# Shaping a minibinder for a NO VEIN C-terminal domain protein

The target was the Protein NO VEIN C-terminal domain-containing protein from the Parcubacteria group.

Target sequence: MSIEKEAIKYVIKYLRKKGFDVGDVSRKRGYNGYDLLAQKKRKKPVRIEVKGCTRPWGIPDPYITEFDNQKSLVADFMYVVYFLGNSRPALYIIPRKAFKPEFIKPKCGYRISSRFKNEQNLKKYKQIP

Starting binder: GFEEQKKIIRPIVAEMVKKNPDLGSKILFKAMVYNAQQGTPLSRMLLKILEENPDEFLPPADQ

A model of the two together, with the target as the first chain:
Amino acid sequence: MSIEKEAIKYVIKYLRKKGFDVGDVSRKRGYNGYDLLAQKKRKKPVRIEVKGCTRPWGIPDPYITEFDNQKSLVADFMYVVYFLGNSRPALYIIPRKAFKPEFIKPKCGYRISSRFKNEQNLKKYKQIP
Amino acid sequence: GFEEQKKIIRPIVAEMVKKNPDLGSKILFKAMVYNAQQGTPLSRMLLKILEENPDEFLPPADQ
Repeated sequence: MSIEKEAIKYVIKYLRKKGFDVGDVSRKRGYNGYDLLAQKKRKKPVRIEVKGCTRPWGIPDPYITEFDNQKSLVADFMYVVYFLGNSRPALYIIPRKAFKPEFIKPKCGYRISSRFKNEQNLKKYKQIP
Repeated sequence: GFEEQKKIIRPIVAEMVKKNPDLGSKILFKAMVYNAQQGTPLSRMLLKILEENPDEFLPPADQ
């Protein structure tokens, strides 16, 4: 099973434990720009992009559909799961607002700047452990 | 077409939501999931109805 699919399974389990209904739409992420839809009772559903990575502080390059023309994240949140060997996976939850345009670099698609992908910035979004 | 079929479906959804106020939120979620997976005319129609008339069909956001 790919790192990406492992990360999605981990996040679905996490969200359901937190009381969310979860819809897995990751088969169409190339069209939609997100992997999951999650809802708690009476709240607006949220769109979630999931990334899995084996390197600390790394975030895999996004697909072109995951950010819009203004370099804003299409999803409401990005959940990043780090698989760092012998420990349980670490989960970071990053809101759309954290992805300022200056962090989104052109490429064949997009990349996320090293000014964002570092411990000083990312530690504030850590949820598990 | 789409707009004409939407006019037929809208009162049905409205009656369902009047009987169960939480149903609008549940319909929105299921429609969003199904549309993201399949993209059927019905799922698009339900999303349009709810998005154009949120005060009628959806509860206020929780604080």

Every structure and binding outcome described here was predicted by computation, and none was measured.

## Design 1: F29->N

Asparagine replaced F29 in the second helix of the starting binder, which served as the first parent and had no reliable placement on the target. Predicted affinity decreased. The variant could not be placed reliably either, so no contact explained the loss.

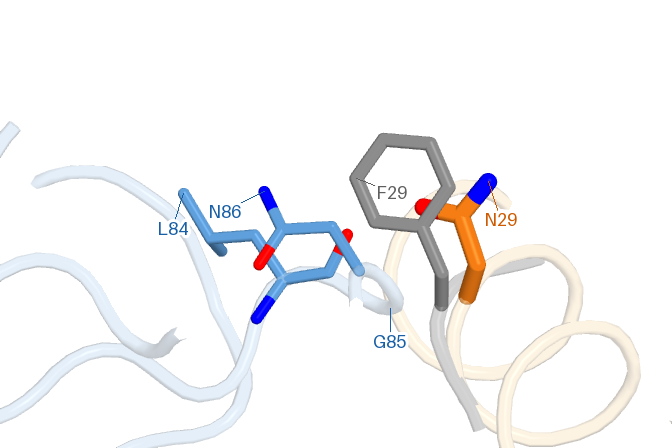
F29->N near target L84, G85 and N86, with the parent overlaid on the new pose, the old side chain in gray, the new in orange and target residues in blue. Each close-up shows one of several predicted models, with close polar atoms joined by dashes; some don't hold up in repeat predictions, and the text doesn't count them.

## Design 2: F29->D and D62->Q

F29 became aspartate, and D62 in the binder's tail became glutamine; neither had assignable contacts in the parent. The pair was predicted to diminish binding. The pose remained uncertain, and the two effects could not be separated.

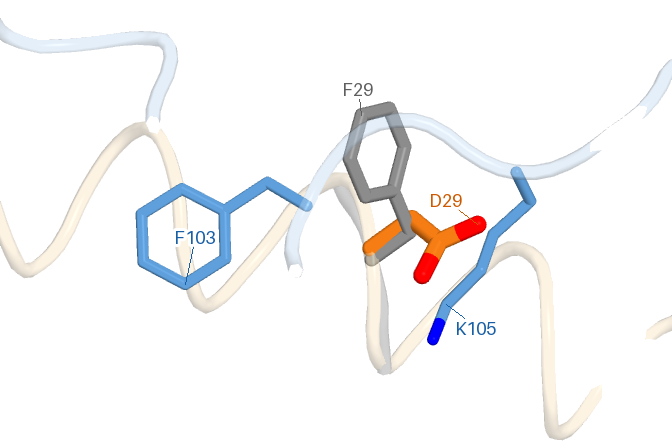
F29->D near target F103 and K105, with the parent overlaid on the new pose.

## Design 3: V33->T

Binder V33, also in the second helix and without a known partner, became threonine, which is similar in shape but carries a hydroxyl. A decrease in predicted affinity followed. With no dependable pose, the cause stayed open, and the starting binder remained the parent.

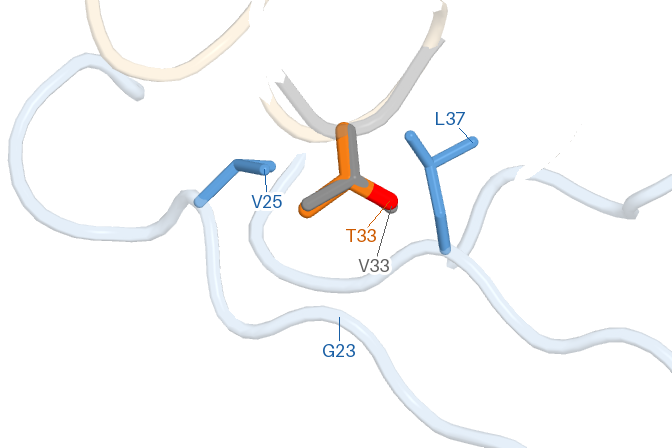
V33->T beside target G23, V25 and L37.

## Design 4: P54->A and A61->S

Alanine replaced P54 in the binder's third helix, and serine replaced A61 in the tail. Neither old residue had defined contacts. Predicted affinity increased greatly, and this design became the parent.

A credible pose emerged, in which A54 rested against target K44 while binder S61 made no lasting contact. Proline lacks the amide hydrogen used in helical hydrogen bonds, so its removal may have let this segment settle against the target. Neither substitution was tested alone, however, and the credit belonged to the pair.

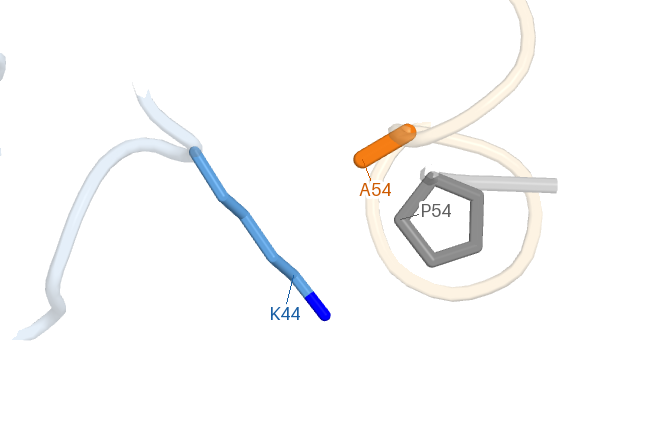
P54->A beside target K44, with the parent overlaid on the new pose.

## Design 5: K30->R

K30, in the binder's second helix, had no consistent target contact and was exchanged for arginine. Predicted affinity was essentially unchanged, and the parent was kept. R30 found no partner either, as seemed reasonable for a swap that preserved charge at an unengaged position.

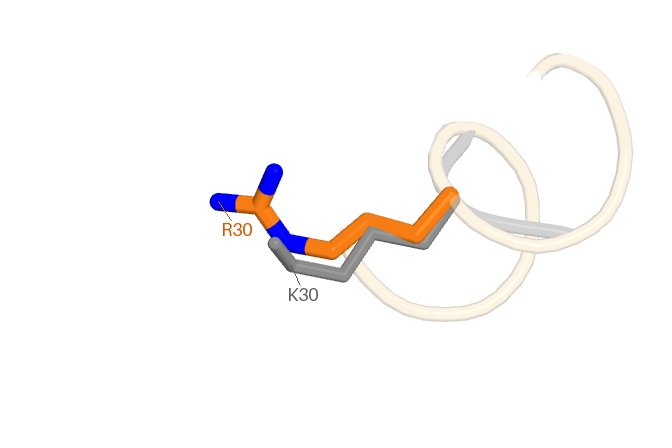
K30->R, with no target residue near enough to show.

## Design 6: G39->P and T40->S

In the loop between the binder's second and third helices, G39 became proline and T40 became serine. The glycine had grazed target K28 and Y31, and the threonine's backbone had hydrogen-bonded to Y31. Together the substitutions were predicted to diminish binding sharply.

P39 lay against target Y31, but binder S40 made no steady contact. The binder also lost the packing of R44 on target Y31 and of P21 on target R42, along with D22's salt bridge to target K41. Proline may have denied the loop a conformation open to glycine, although the serine could have contributed.

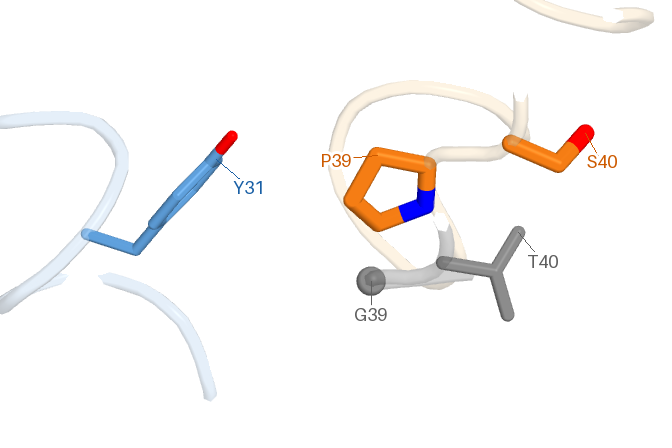
G39->P and T40->S beside target Y31, with the parent overlaid on the new pose.

## Design 7: M32->V

Valine replaced M32, which had reached from the binder's second helix to target L37 and P45. Predicted affinity decreased steeply.

V32 only brushed target L37, and the binder shifted, bringing its L47 and L50 against target P45. Binder L28 left that proline, binder S25 lost its backbone hydrogen bond to target Q39, and binder D22 lost its salt bridge to target K41. Valine was probably too short to cover this nonpolar patch from the original pose.

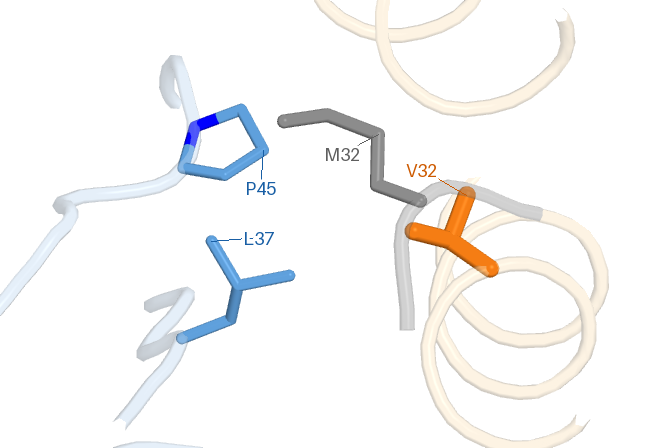
M32->V beside target L37 and P45.

## Design 8: P21->Y and L58->A

P21, at the start of the binder's second helix, became tyrosine, and L58 in the tail became alanine. The proline had leaned on target R42, and the leucine on target K43 and K44. The result was a large decrease in predicted affinity.

The tyrosine scarcely reached R42, and the alanine had no stable partner. Binder D55 gained packing and a salt bridge with target K44, but these did not compensate. Lysine and arginine offer long hydrocarbon stems to pack against, and losing that contact at either binder position plausibly caused the decline.

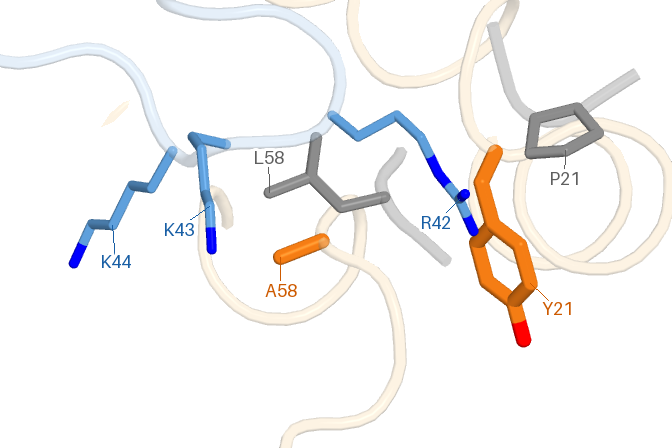
L58->A and P21->Y with target R42, K43 and K44.

## Design 9: S25->D

Aspartate replaced S25 in the binder's second helix. The serine had hydrogen-bonded through its backbone to target Q39, and had both nestled against target R42 and hydrogen-bonded to its backbone. This substitution was predicted to diminish binding severely.

The binder no longer had a reliable pose. An acid might seem suited to so basic a target loop, but the site probably left too little room for a larger group that is costly to strip of water.

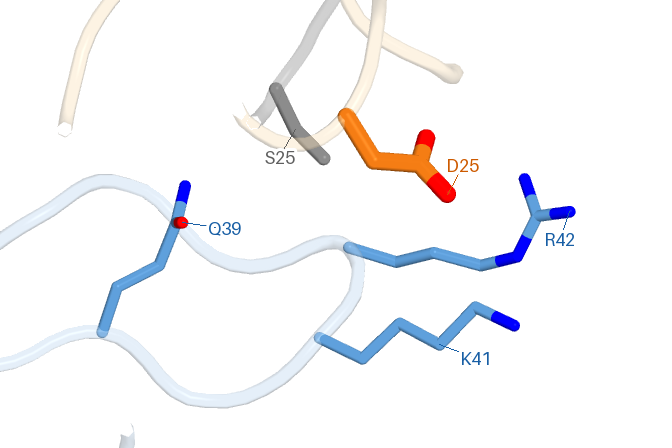
S25->D near target Q39, K41 and R42.

## Design 10: N20->D and K30->R

Aspartate replaced N20, in the loop before the binder's second helix, and arginine again replaced K30. Neither old residue had engaged the target steadily. Predicted affinity decreased.

This time R30 formed a salt bridge with target D21, while binder D20 remained unpaired. Because K30->R alone had been neutral, suspicion fell on N20->D or the combination, but the contacts did not explain the loss.

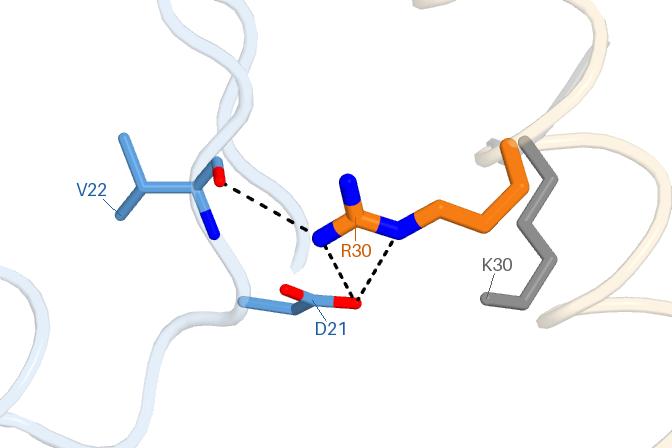
K30->R beside target D21 and V22.

## Design 11: M32->I

Binder M32, the partner of target L37 and P45, was changed to isoleucine. Predicted affinity held about level, and design 4 remained the parent.

I32 kept the packing on target L37 but not on P45. Binder D22 gained packing on target R42, and binder D55 gained packing and a salt bridge with target K44. Meanwhile binder L28, A54 and P59 lost their packing on target P45, K44 and R42, respectively. Isoleucine is beta-branched like valine but one carbon larger, which suggested that valine's difficulty had been its reach toward target L37 more than its branching.

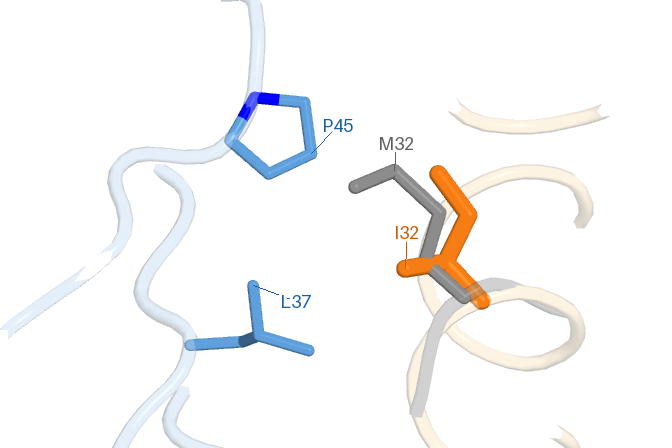
M32->I beside target L37 and P45.

## Design 12: M32->V and T40->Y

Valine at binder position 32 was paired with tyrosine at loop position 40. In the parent, the methionine contacted target L37 and P45, and the threonine's backbone hydrogen-bonded to target Y31. The combination was predicted to diminish binding greatly.

V32 hardly met target L37, and binder Y40 found no steady partner. The pose shifted with the same gains and losses elsewhere as in design 7, plus packing of binder E51 on target K44. The resemblance implied that valine was enough to cause the damage and that tyrosine offered no rescue.

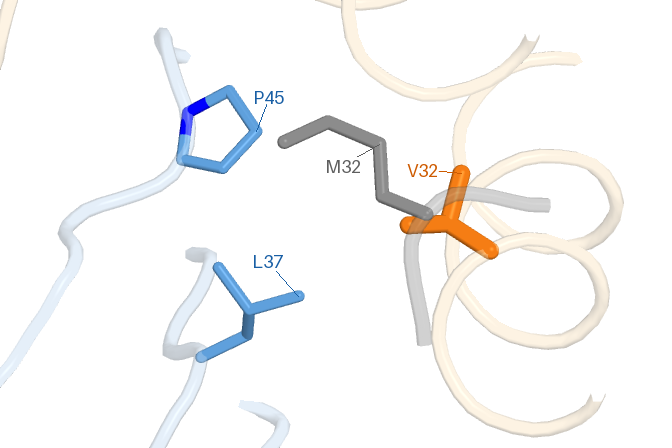
M32->V with target L37 and P45.

## Design 13: N53->L

Leucine replaced N53, a residue of the binder's third helix with no persistent target contact. The substitution was predicted to boost binding, and the new parent carried it alongside P54->A and A61->S.

L53 made no steady target contact either. Binder D55 gained packing and a salt bridge with target K44, and binder D22 settled against target R42, while binder L28, A54 and P59 lost packing contacts. The same exchanges had accompanied the neutral design 11, so they did not by themselves explain the gain. Leucine favors helices more than asparagine does and may have stabilized the binder's own fold.

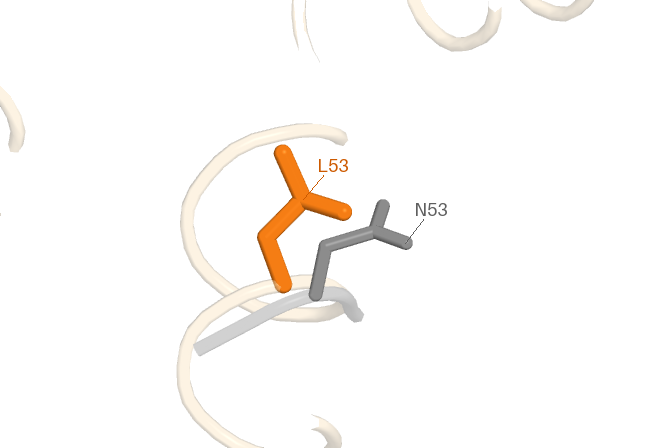
N53->L, with no target residue near enough to show.

## Design 14: F29->Y and L58->D

Binder F29 became tyrosine and L58 became aspartate. The phenylalanine had lain among target D21, V22, L37, A38, Q39 and P45, and the leucine against target K43 and K44. Predicted affinity decreased markedly.

Y29 retained most of the ring's packing and added hydrogen bonds to the backbone of target D21, G23 and L37. Binder D58 touched target K44 and hydrogen-bonded to its backbone. However, binder P59 lost its backbone-to-backbone hydrogen bond with target K44, and binder P21 and D55 lost their packing on target R42 and K44, respectively. The new bonds may not have repaid the cost of burying polar groups, though neither substitution could be blamed alone.

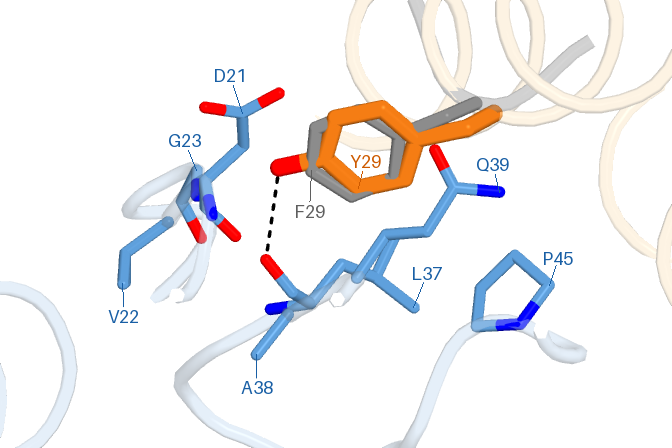
F29->Y among target D21, V22, G23, L37, A38, Q39 and P45.

## Design 15: S25->V

Valine replaced binder S25, which in this parent lay against target R42 and hydrogen-bonded through its backbone to target Q39. There was a steep decrease in predicted affinity.

V25 pressed against both target residues but lost the hydrogen bond, and binder M32 came away from target L37. As with aspartate, a side chain larger than serine seemed to prevent the helix from seating closely.

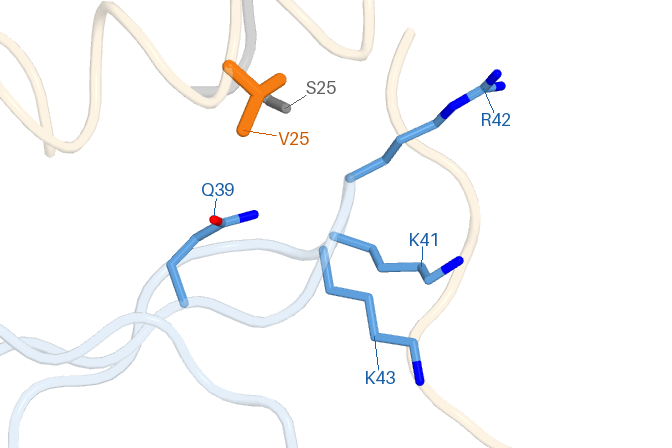
V25 in place of S25, near target Q39, K41, R42 and K43.

## Design 16: Q5->L

Q5, in the binder's first helix, had no regular target contact and became leucine. Predicted affinity stayed much the same, and the substitution was not retained. L5 was equally unengaged, consistent with a position outside the interface.

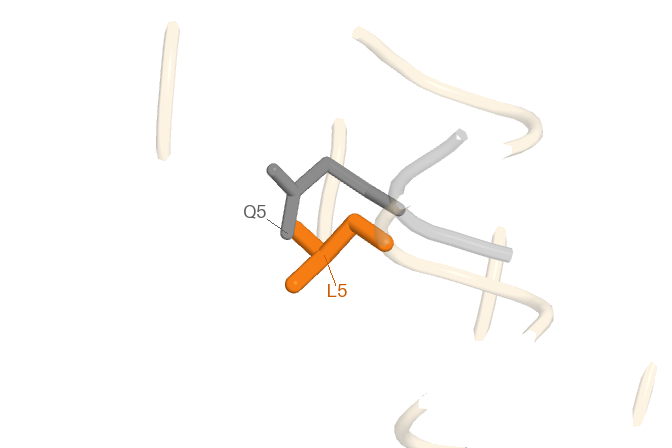
Q5->L, with no target residue near enough to show.

## What the predictions favored

Design 13, carrying N53->L, P54->A and A61->S, was the best overall, with a confidently modelled interface and far higher predicted affinity than the starting binder.

Final binder: GFEEQKKIIRPIVAEMVKKNPDLGSKILFKAMVYNAQQGTPLSRMLLKILEELADEFLPPSDQ

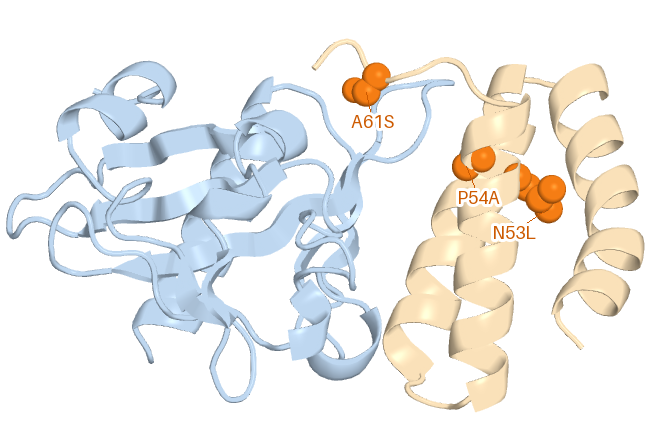
The whole final complex, with the target in pale blue, the binder in pale orange and side chains that differ from the start as orange spheres.

The predictions favored a binder that laid nonpolar side chains from its second helix across the target's strands around L37. Phenylalanine at binder position 29 sat at the center, supported by V33 and by methionine or isoleucine at 32. Position 25 was best left as a small serine, close to target Q39 and R42. Farther along, binder A36 and Q37 met target V25, binder R44 engaged target Y31, and binder E51 formed a hydrogen bond to target Y34 and a salt bridge to target R47.

The target's basic loop, R42 to K44, was best served by both packing and charge. Binder P21, L58 and P59 lay against it, P59 added a backbone hydrogen bond, and D22 and D55 supplied salt bridges. The gains in predicted affinity came with helix-favoring residues at binder positions 53 and 54, possibly by supporting this arrangement.

The predictions disfavored asparagine at binder position 29, aspartate or valine at 25, and valine at 32. On the weaker evidence of paired substitutions, they also argued against aspartate or tyrosine at 29, aspartate at 20, altering the G39 and T40 loop, and replacing P21 or L58. Extra hydrogen bonds or salt bridges did not raise predicted affinity in designs that gave up the packing at binder positions 21 and 58.